# Design review: a minibinder against a thioredoxin family protein

Target, a thioredoxin family protein from unclassified Methyloversatilis: MAKEWTVFVLCAEWCGVCRAFQPACQSFVQANPEVGLYWIDIEDEADRLGSLEVETFPTIAIARGADPVFFGPMKPDMRQIESLMNARQDKAWCSEEGGQWVRALMEAFTRSDDGKC

Starting binder: NEEFSEKEIEEMVEKLIEMLKRLIKKGKADEEIIMKIWLIMRRLTRNSPSLRKKVRKFMKKILFQ

In silico complex, binder last:
């Protein structure tokens, strides 16, 4: 089933901030069934990420349906993600390049034959 | 920069790994320093899957030192 919201958390397992954030992500998804969340180690998933690179951890990508909403660095705090989901959606918080990365992540991780639950 | 050979990049990566090992041993490698060194290695190895695997293996080990 397609989720109303998709969140990608771009991290690396060696990053302590990222590891500390992971339980909050898991709890959030369990409490919010309309959200699909993907915690991605960018070193582990290199073959699926193409040329995507990040400058810091965590880097967050958010889509509503198929539409990019956000791409960029963010504090490891689900409240900021919740705030973006609760805000008006007629303005994306990303550059055109960031939006293209959100769409690429959707293609790589949420295709119907790969991402079905 | 983009003119470095694969062997030169490998040598630079090995020196950066050794630097990070020394900083960790001395207790001077906070997350900001680790991230900066990792970003340098990430950029150097952008065209070398083998060196990226080497860096990935090293970075995983710092969790258990």
């Amino acid at each position: 089933m397609a989720k109303e919201w998709t969140v990608f958390v771009l991290c690396a397992e060696w990053c302590g901030v990222c590891r500390a954030f992971q339980p909050a992500c898991q709890s959030f998804v369990q409490a919010n069934p309309e959200v699909g969340l993907y915690w991605i180690d960018i070193e582990d998933e290199a073959d699926r990420l193409g040329s995507l690179e990040v400058e810091t951890f965590p880097t967050i990508a958010i889509a509503r349906g198929a539409d990019p909403v956000f791409f960029g660095p963010m504090k490891p705090d689900m409240r900021q993600i919740e705030s973006l989901m609760n805000a008006r959606q007629d303005k994306a918080w990303c550059s055109e390049e960031g939006g293209q990365w959100v769409r690429a992540l959707m293609e790589a991780f949420t295709r119907s034959d790969d991402g079905k639950c | 920069n983009e003119e470095f050979s694969e062997k030169e990049i490998e040598e630079m990566v090995e020196k950066l790994i050794e630097m990070l090992k020394r900083l960790i041993k001395k207790g001077k490698a906070d997350e900001e320093i680790i991230m900066k060194i990792w970003l340098i290695m990430r950029r150097l190895t952008r065209n070398s899957p083998s060196l990226r695997k080497k860096v990935r293996k090293f970075m995983k080990k710092i969790l258990f030192q």

All structures and binding outcomes here were computed, not measured.

## Trial 1: E31A/R52A/I62V

Binder Glu31 had hydrogen-bonded to the backbone of target Gly16 and Val17, Arg52 had paired with target Glu53, and binder Ile62 had no steady contact. Predicted affinity after these swaps fell far below that of the starting design, the running best. No reliable pose emerged. Losing both polar links may have mattered, but no swap was isolated.

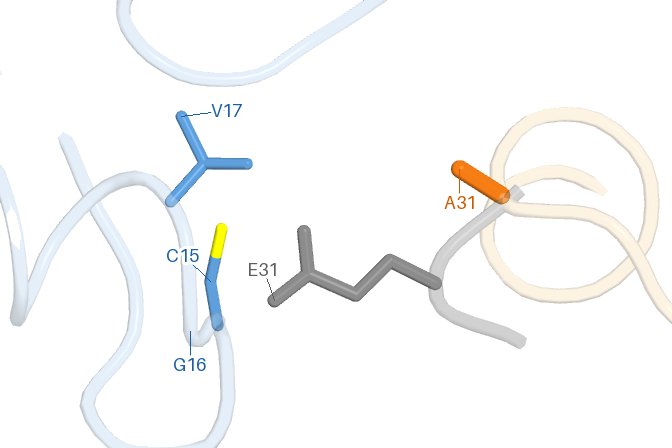
E31A near target Cys15, Gly16 and Val17, with the old side chain gray, the new orange and target residues blue. Only one of the repeated predictions is pictured each time, with dashes for its possible hydrogen bonds; only those that persist from model to model count as bonds in the text.

## Trial 2: R42Y

Binder Arg42 had formed a salt bridge with target Glu53. Compared with the running best, the variant was predicted to bind worse. Tyr42 rested against target Ile42, while binder Arg43 replaced Arg52 in pairing with target Glu53. The new packing apparently did not repay the disrupted charge pairs.

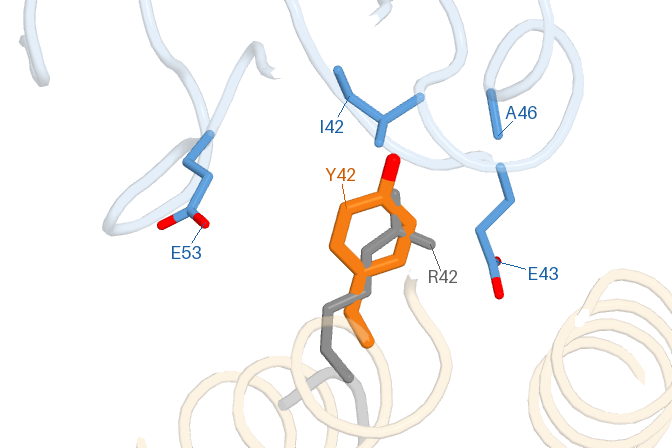
R42Y with target Ile42, Glu43, Ala46 and Glu53.

## Trial 3: R42F/R52A/R56M

Binder Arg42 and Arg52 had paired with target Glu53, and Arg56 with target Asp44. These swaps made modelled binding far worse, and the binder could not be placed with confidence. Removing three positive charges probably suited this acidic surface poorly.

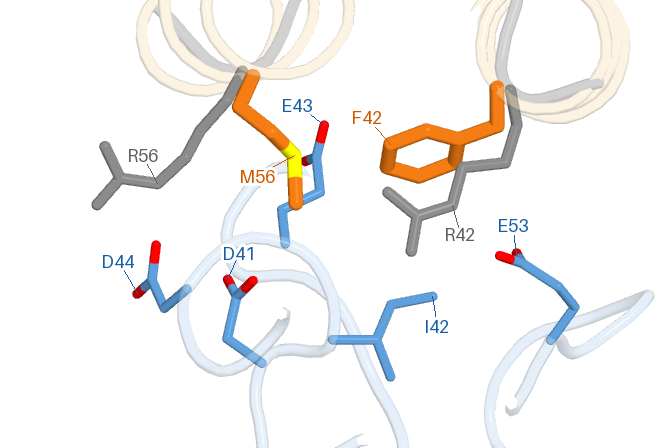
R42F and R56M laid onto the earlier pose, near target Ile42, Glu43, Asp44 and Glu53.

## Trial 4: K15A/E31Q/W38Y

Binder Trp38 had lain against target Trp14, Ile42 and Phe57 and hydrogen-bonded to Glu43. Binder Glu31 had held the target backbone, while Lys15 had no lasting contact. Predicted affinity trailed the running best by a wide margin, with no dependable pose. Tyrosine may have underfilled the tryptophan's site, though the other swaps could have contributed.

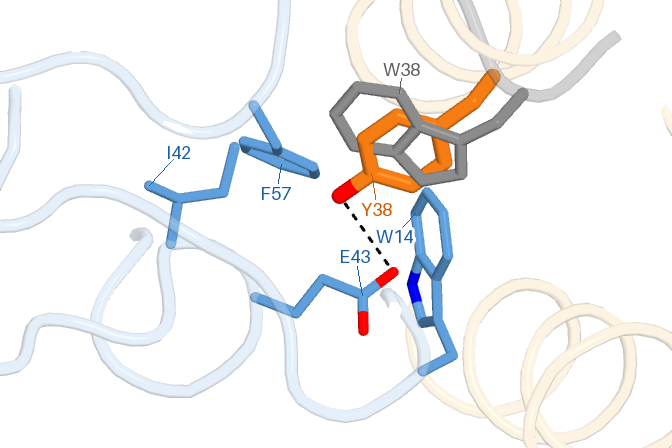
W38Y among target Trp14, Ile42, Glu43 and Phe57.

## Trial 5: E31L

This swap replaced only the binder glutamate bonded to the backbone of target Gly16 and Val17. Against the running best, its computed binding was judged worse. Leu31 touched target Val17, but its side chain could not hydrogen-bond, suggesting that this position benefited from a polar group.

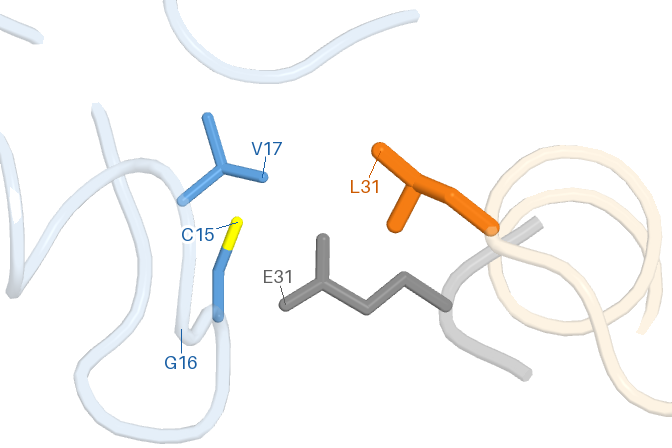
E31L beside target Cys15, Gly16 and Val17.

## Trial 6: R52D/L63Y

Binder Arg52 had paired with target Glu53, and Leu63 had touched target Glu13, Trp14 and Arg19. Together the swaps weakened predicted binding and left the pose uncertain. Aspartate may have been repelled by target Glu53, but its effect could not be separated from the tyrosine's.

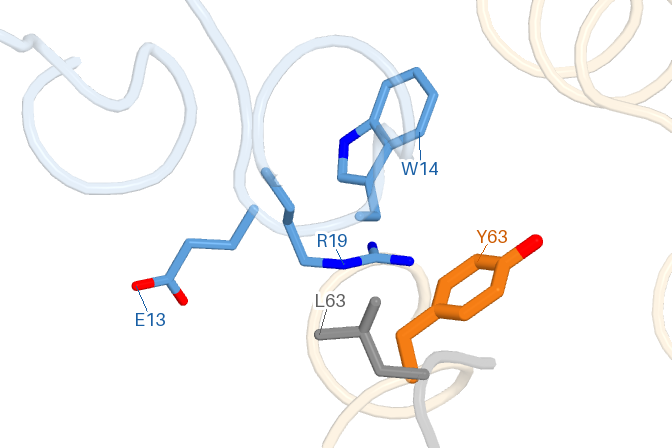
L63Y with target Glu13, Trp14 and Arg19.

## Trial 7: L39V/F64L

Binder Leu39, on helix 2, had touched target Glu55, while Phe64, on helix 3, had no steady partner. The predicted affinity conferred by L39V/F64L exceeded that of the running best, and both swaps were carried forward. Val39 kept its contact, and Leu64 settled against target Glu13, Trp14 and Arg19. That added packing plausibly helped, although neither swap was tested alone.

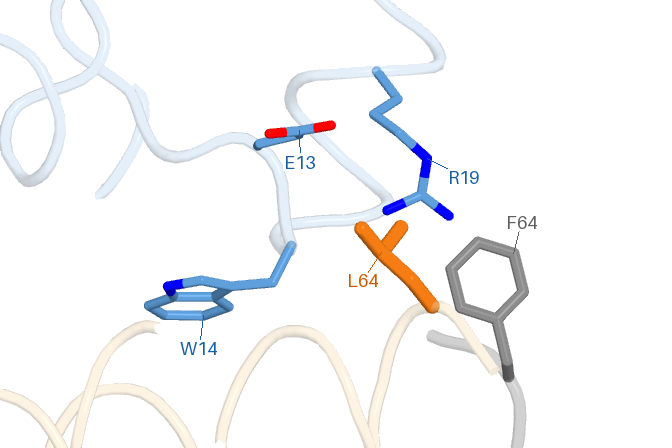
F64L near target Glu13, Trp14 and Arg19, with the old binder laid onto the new pose.

## Trial 8: R42W/R56K/L63F

In the running best, binder Arg42 had paired with target Glu53, Arg56 had paired with target Glu13 and Asp44, and Leu63 had touched target Trp14. The variant's modelled binding was judged better, making it the running best. Trp42 covered target Ile42, Glu43 and Ala46, Lys56 kept the Asp44 bridge, and Phe63 stayed on Trp14. Broader packing with a retained charge pair may explain the joint gain.

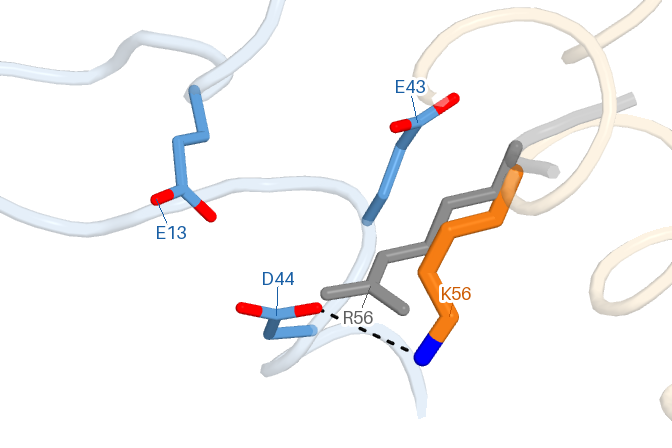
R56K with target Glu13, Glu43 and Asp44.

## Trial 9: M35I/K56L/L64F

Binder Met35 had touched target Thr56 and Phe57, Lys56 had paired with target Asp44, and Leu64 had met target Glu13, Trp14 and Arg19. The swaps left predicted binding about the same and were not kept. Ile35 added contact with target Trp14, while Leu56 lost the salt bridge and Phe64 lost target Arg19. Gains and losses may have cancelled.

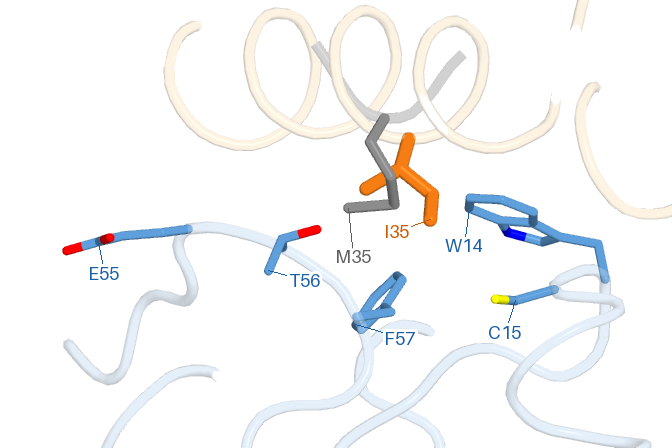
M35I near target Trp14, Thr56 and Phe57.

## Trial 10: W42N

Binder Trp42 had covered target Ile42, Glu43 and Ala46. With asparagine there, expected affinity fell far short of the running best. Asn42 made no stable contact, and a new bridge from binder Arg46 to target Glu53 did not compensate. The large indole ring thus seemed to provide important packing.

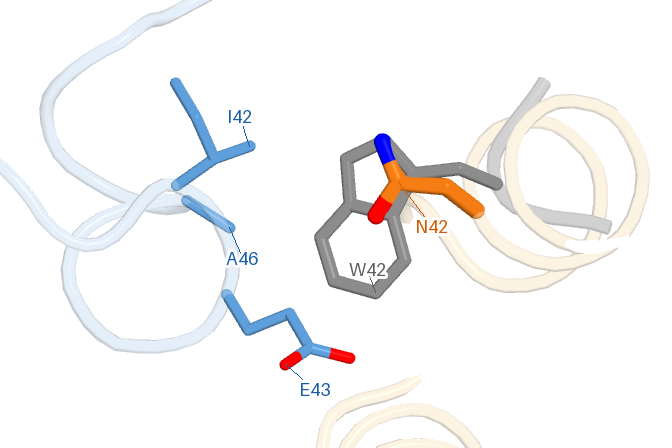
W42N facing target Ile42, Glu43 and Ala46.

## Trial 11: R46L/L51F

Binder Arg46, in a loop, had only grazed target Glu53, and binder Leu51 had no steady contact. Set against the running best, the variant was predicted to bind worse. Leu46 brushed target Ser51, and binder Phe51 remained unengaged. These marginal contacts did not explain the loss.

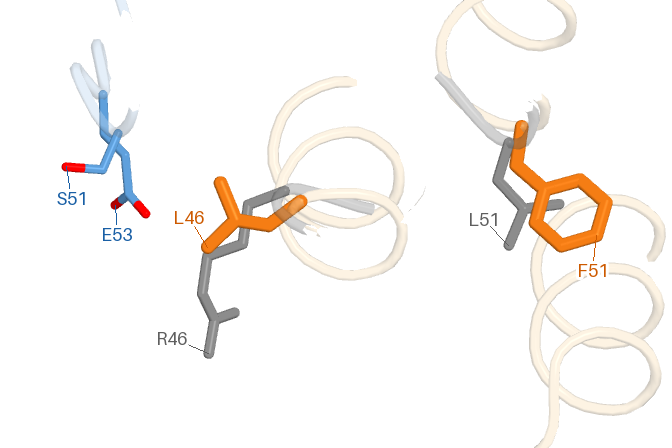
R46L and L51F with target Ser51 and Glu53.

## Trial 12: R43N/V55H/M59F

Binder Arg43 had paired with target Glu53, Val55 had skimmed target Glu43, and Met59 had rested on target Trp14. The swaps made computed binding worse. His55 and Phe59 kept similar contacts, but Asn43 lost its partner and binder Lys60 released target Asp44. The missing salt bridges were a plausible cause.

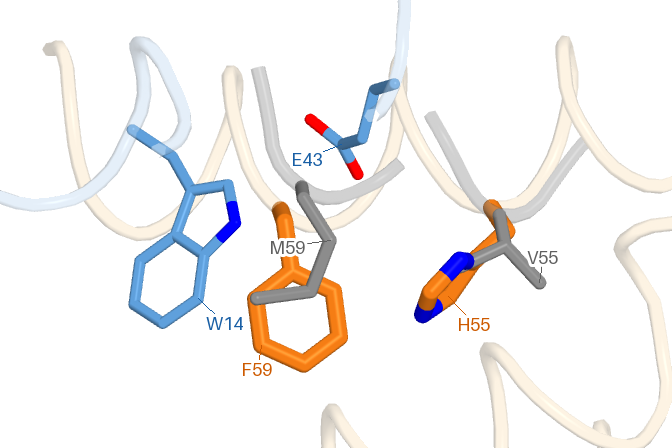
M59F and V55H beside target Trp14 and Glu43.

## Trial 13: W38M/W42R/M59F

Binder Trp38 and Trp42 had shared target Ile42 and Glu43, while Trp38 and Met59 both touched target Trp14. Predicted affinity lagged far behind the running best, and no trustworthy pose was found. Removing both indoles probably stripped away the central packing.

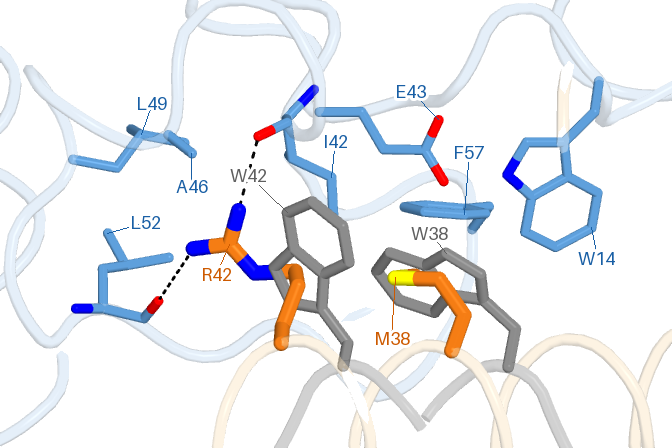
W38M and W42R near target Trp14, Ile42, Glu43, Ala46 and Phe57.

## Trial 14: W38I

Binder Trp38 had contacted target Trp14, Ile42, Val54 and Phe57 and hydrogen-bonded to Glu43. The variant's modelled binding was judged far worse than that of the running best, with no well-defined pose. This single swap isolated the position: isoleucine, though hydrophobic, presumably lacked the needed reach and hydrogen-bond donor.

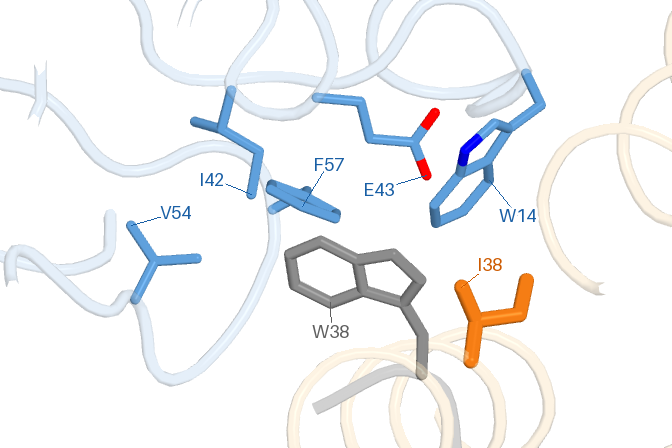
W38I among target Trp14, Ile42, Glu43, Val54 and Phe57.

## Trial 15: V39E/F63W

Binder Val39 had touched target Glu55, and Phe63 had touched target Trp14. The pair made predicted binding much weaker. Glu39 sat against the like-charged Glu55, and Trp63 extended to target Arg19 while binder Leu64 lost its contacts. Repulsion, crowding or both could have been responsible.

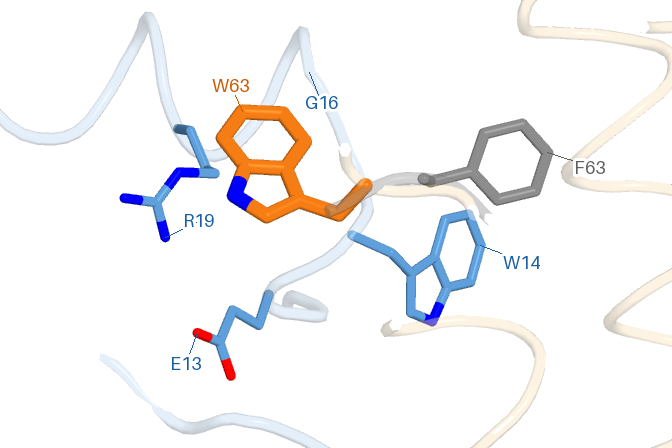
F63W with target Glu13, Trp14, Gly16 and Arg19.

## Trial 16: E31H

In the running best, binder Glu31 had only brushed target Cys15 and Val17. The predicted affinity conferred by E31H surpassed that design's, and the swap was kept. His31 lay against target Val17 and hydrogen-bonded to the backbone of target Phe57. It seemed to combine packing with a polar link that leucine could not offer.

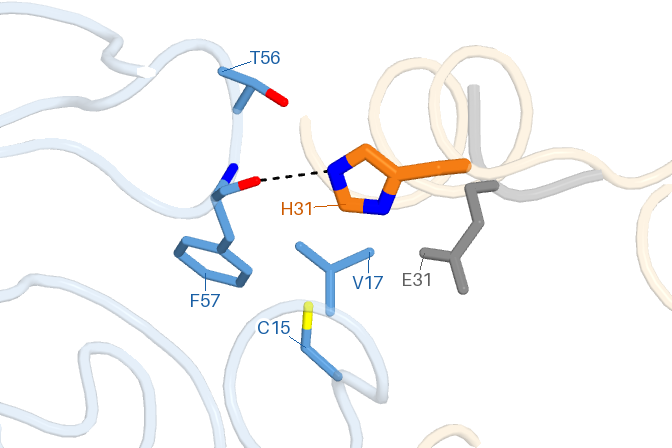
E31H near target Cys15, Val17, Thr56 and Phe57.

## Trial 17: K36A/K53E/K61R

None of these binder lysines had steadily touched the target. The variant's computed binding was judged roughly equivalent to that of the running best, which stayed in place. The replacements also found no partners, probably explaining their neutrality.

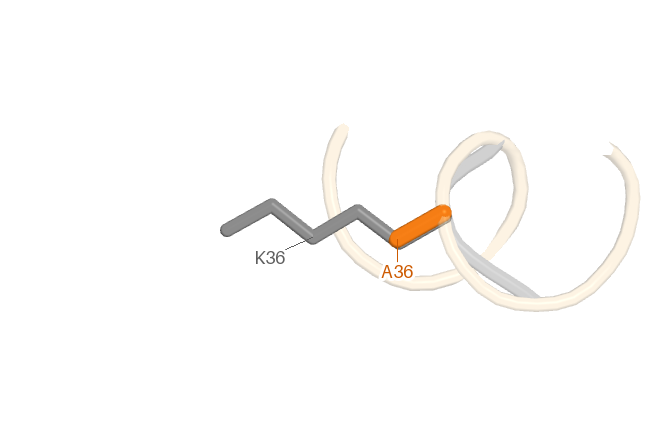
K36A, with no target residue close enough to draw.

## Trial 18: E14D/I34V/K53E

Binder Ile34 had rested against target Trp14, while binder Glu14 and Lys53 had no lasting contacts. The swaps made little difference to predicted binding and were not adopted. Val34 still reached target Trp14, suggesting that a slightly smaller side chain sufficed.

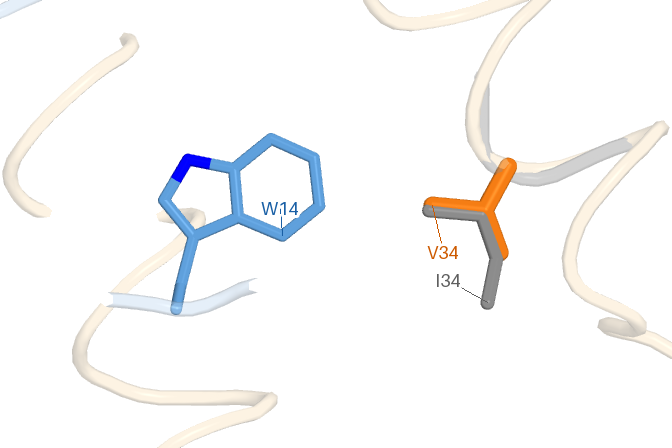
I34V beside target Trp14.

## The overall best and what the predictions favored

The overall best came from trial 16 and carried E31H/L39V/R42W/R56K/L63F/F64L. It was predicted to bind far better than the start, with a confidently modelled interface.

Final binder: NEEFSEKEIEEMVEKLIEMLKRLIKKGKADHEIIMKIWVIMWRLTRNSPSLRKKVKKFMKKIFLQ

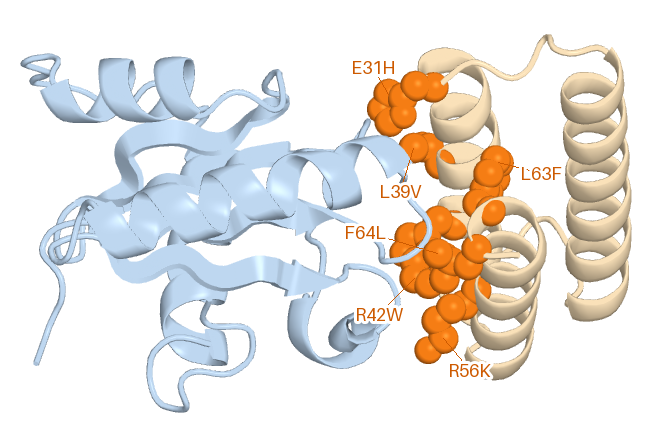
The final complex, with the target pale blue, the binder pale orange and side chains changed from the start as orange spheres.

The predictions most clearly favored tryptophan at binder positions 38 and 42, covering target Ile42 and Glu43, with Trp38 also reaching target Trp14 and Phe57. At position 31 they favored histidine, which both packed and bonded to the target backbone.

Support for the other positions came from contacts and combined swaps. Nonpolar binder residues at 34, 59, 63 and 64 surrounded target Trp14, and Met35 and Val39 lay along target Glu55 to Phe57. Binder Arg43, Lys56 and Lys60 supplied positive charge for target Glu53, Glu55, Asp44 and Glu13.

The predictions argued against shrinking either tryptophan or placing leucine at 31. Less conclusively, they disfavored stripping several positive charges from the interface, putting acids at binder positions 39 or 52, and enlarging position 63 beyond phenylalanine.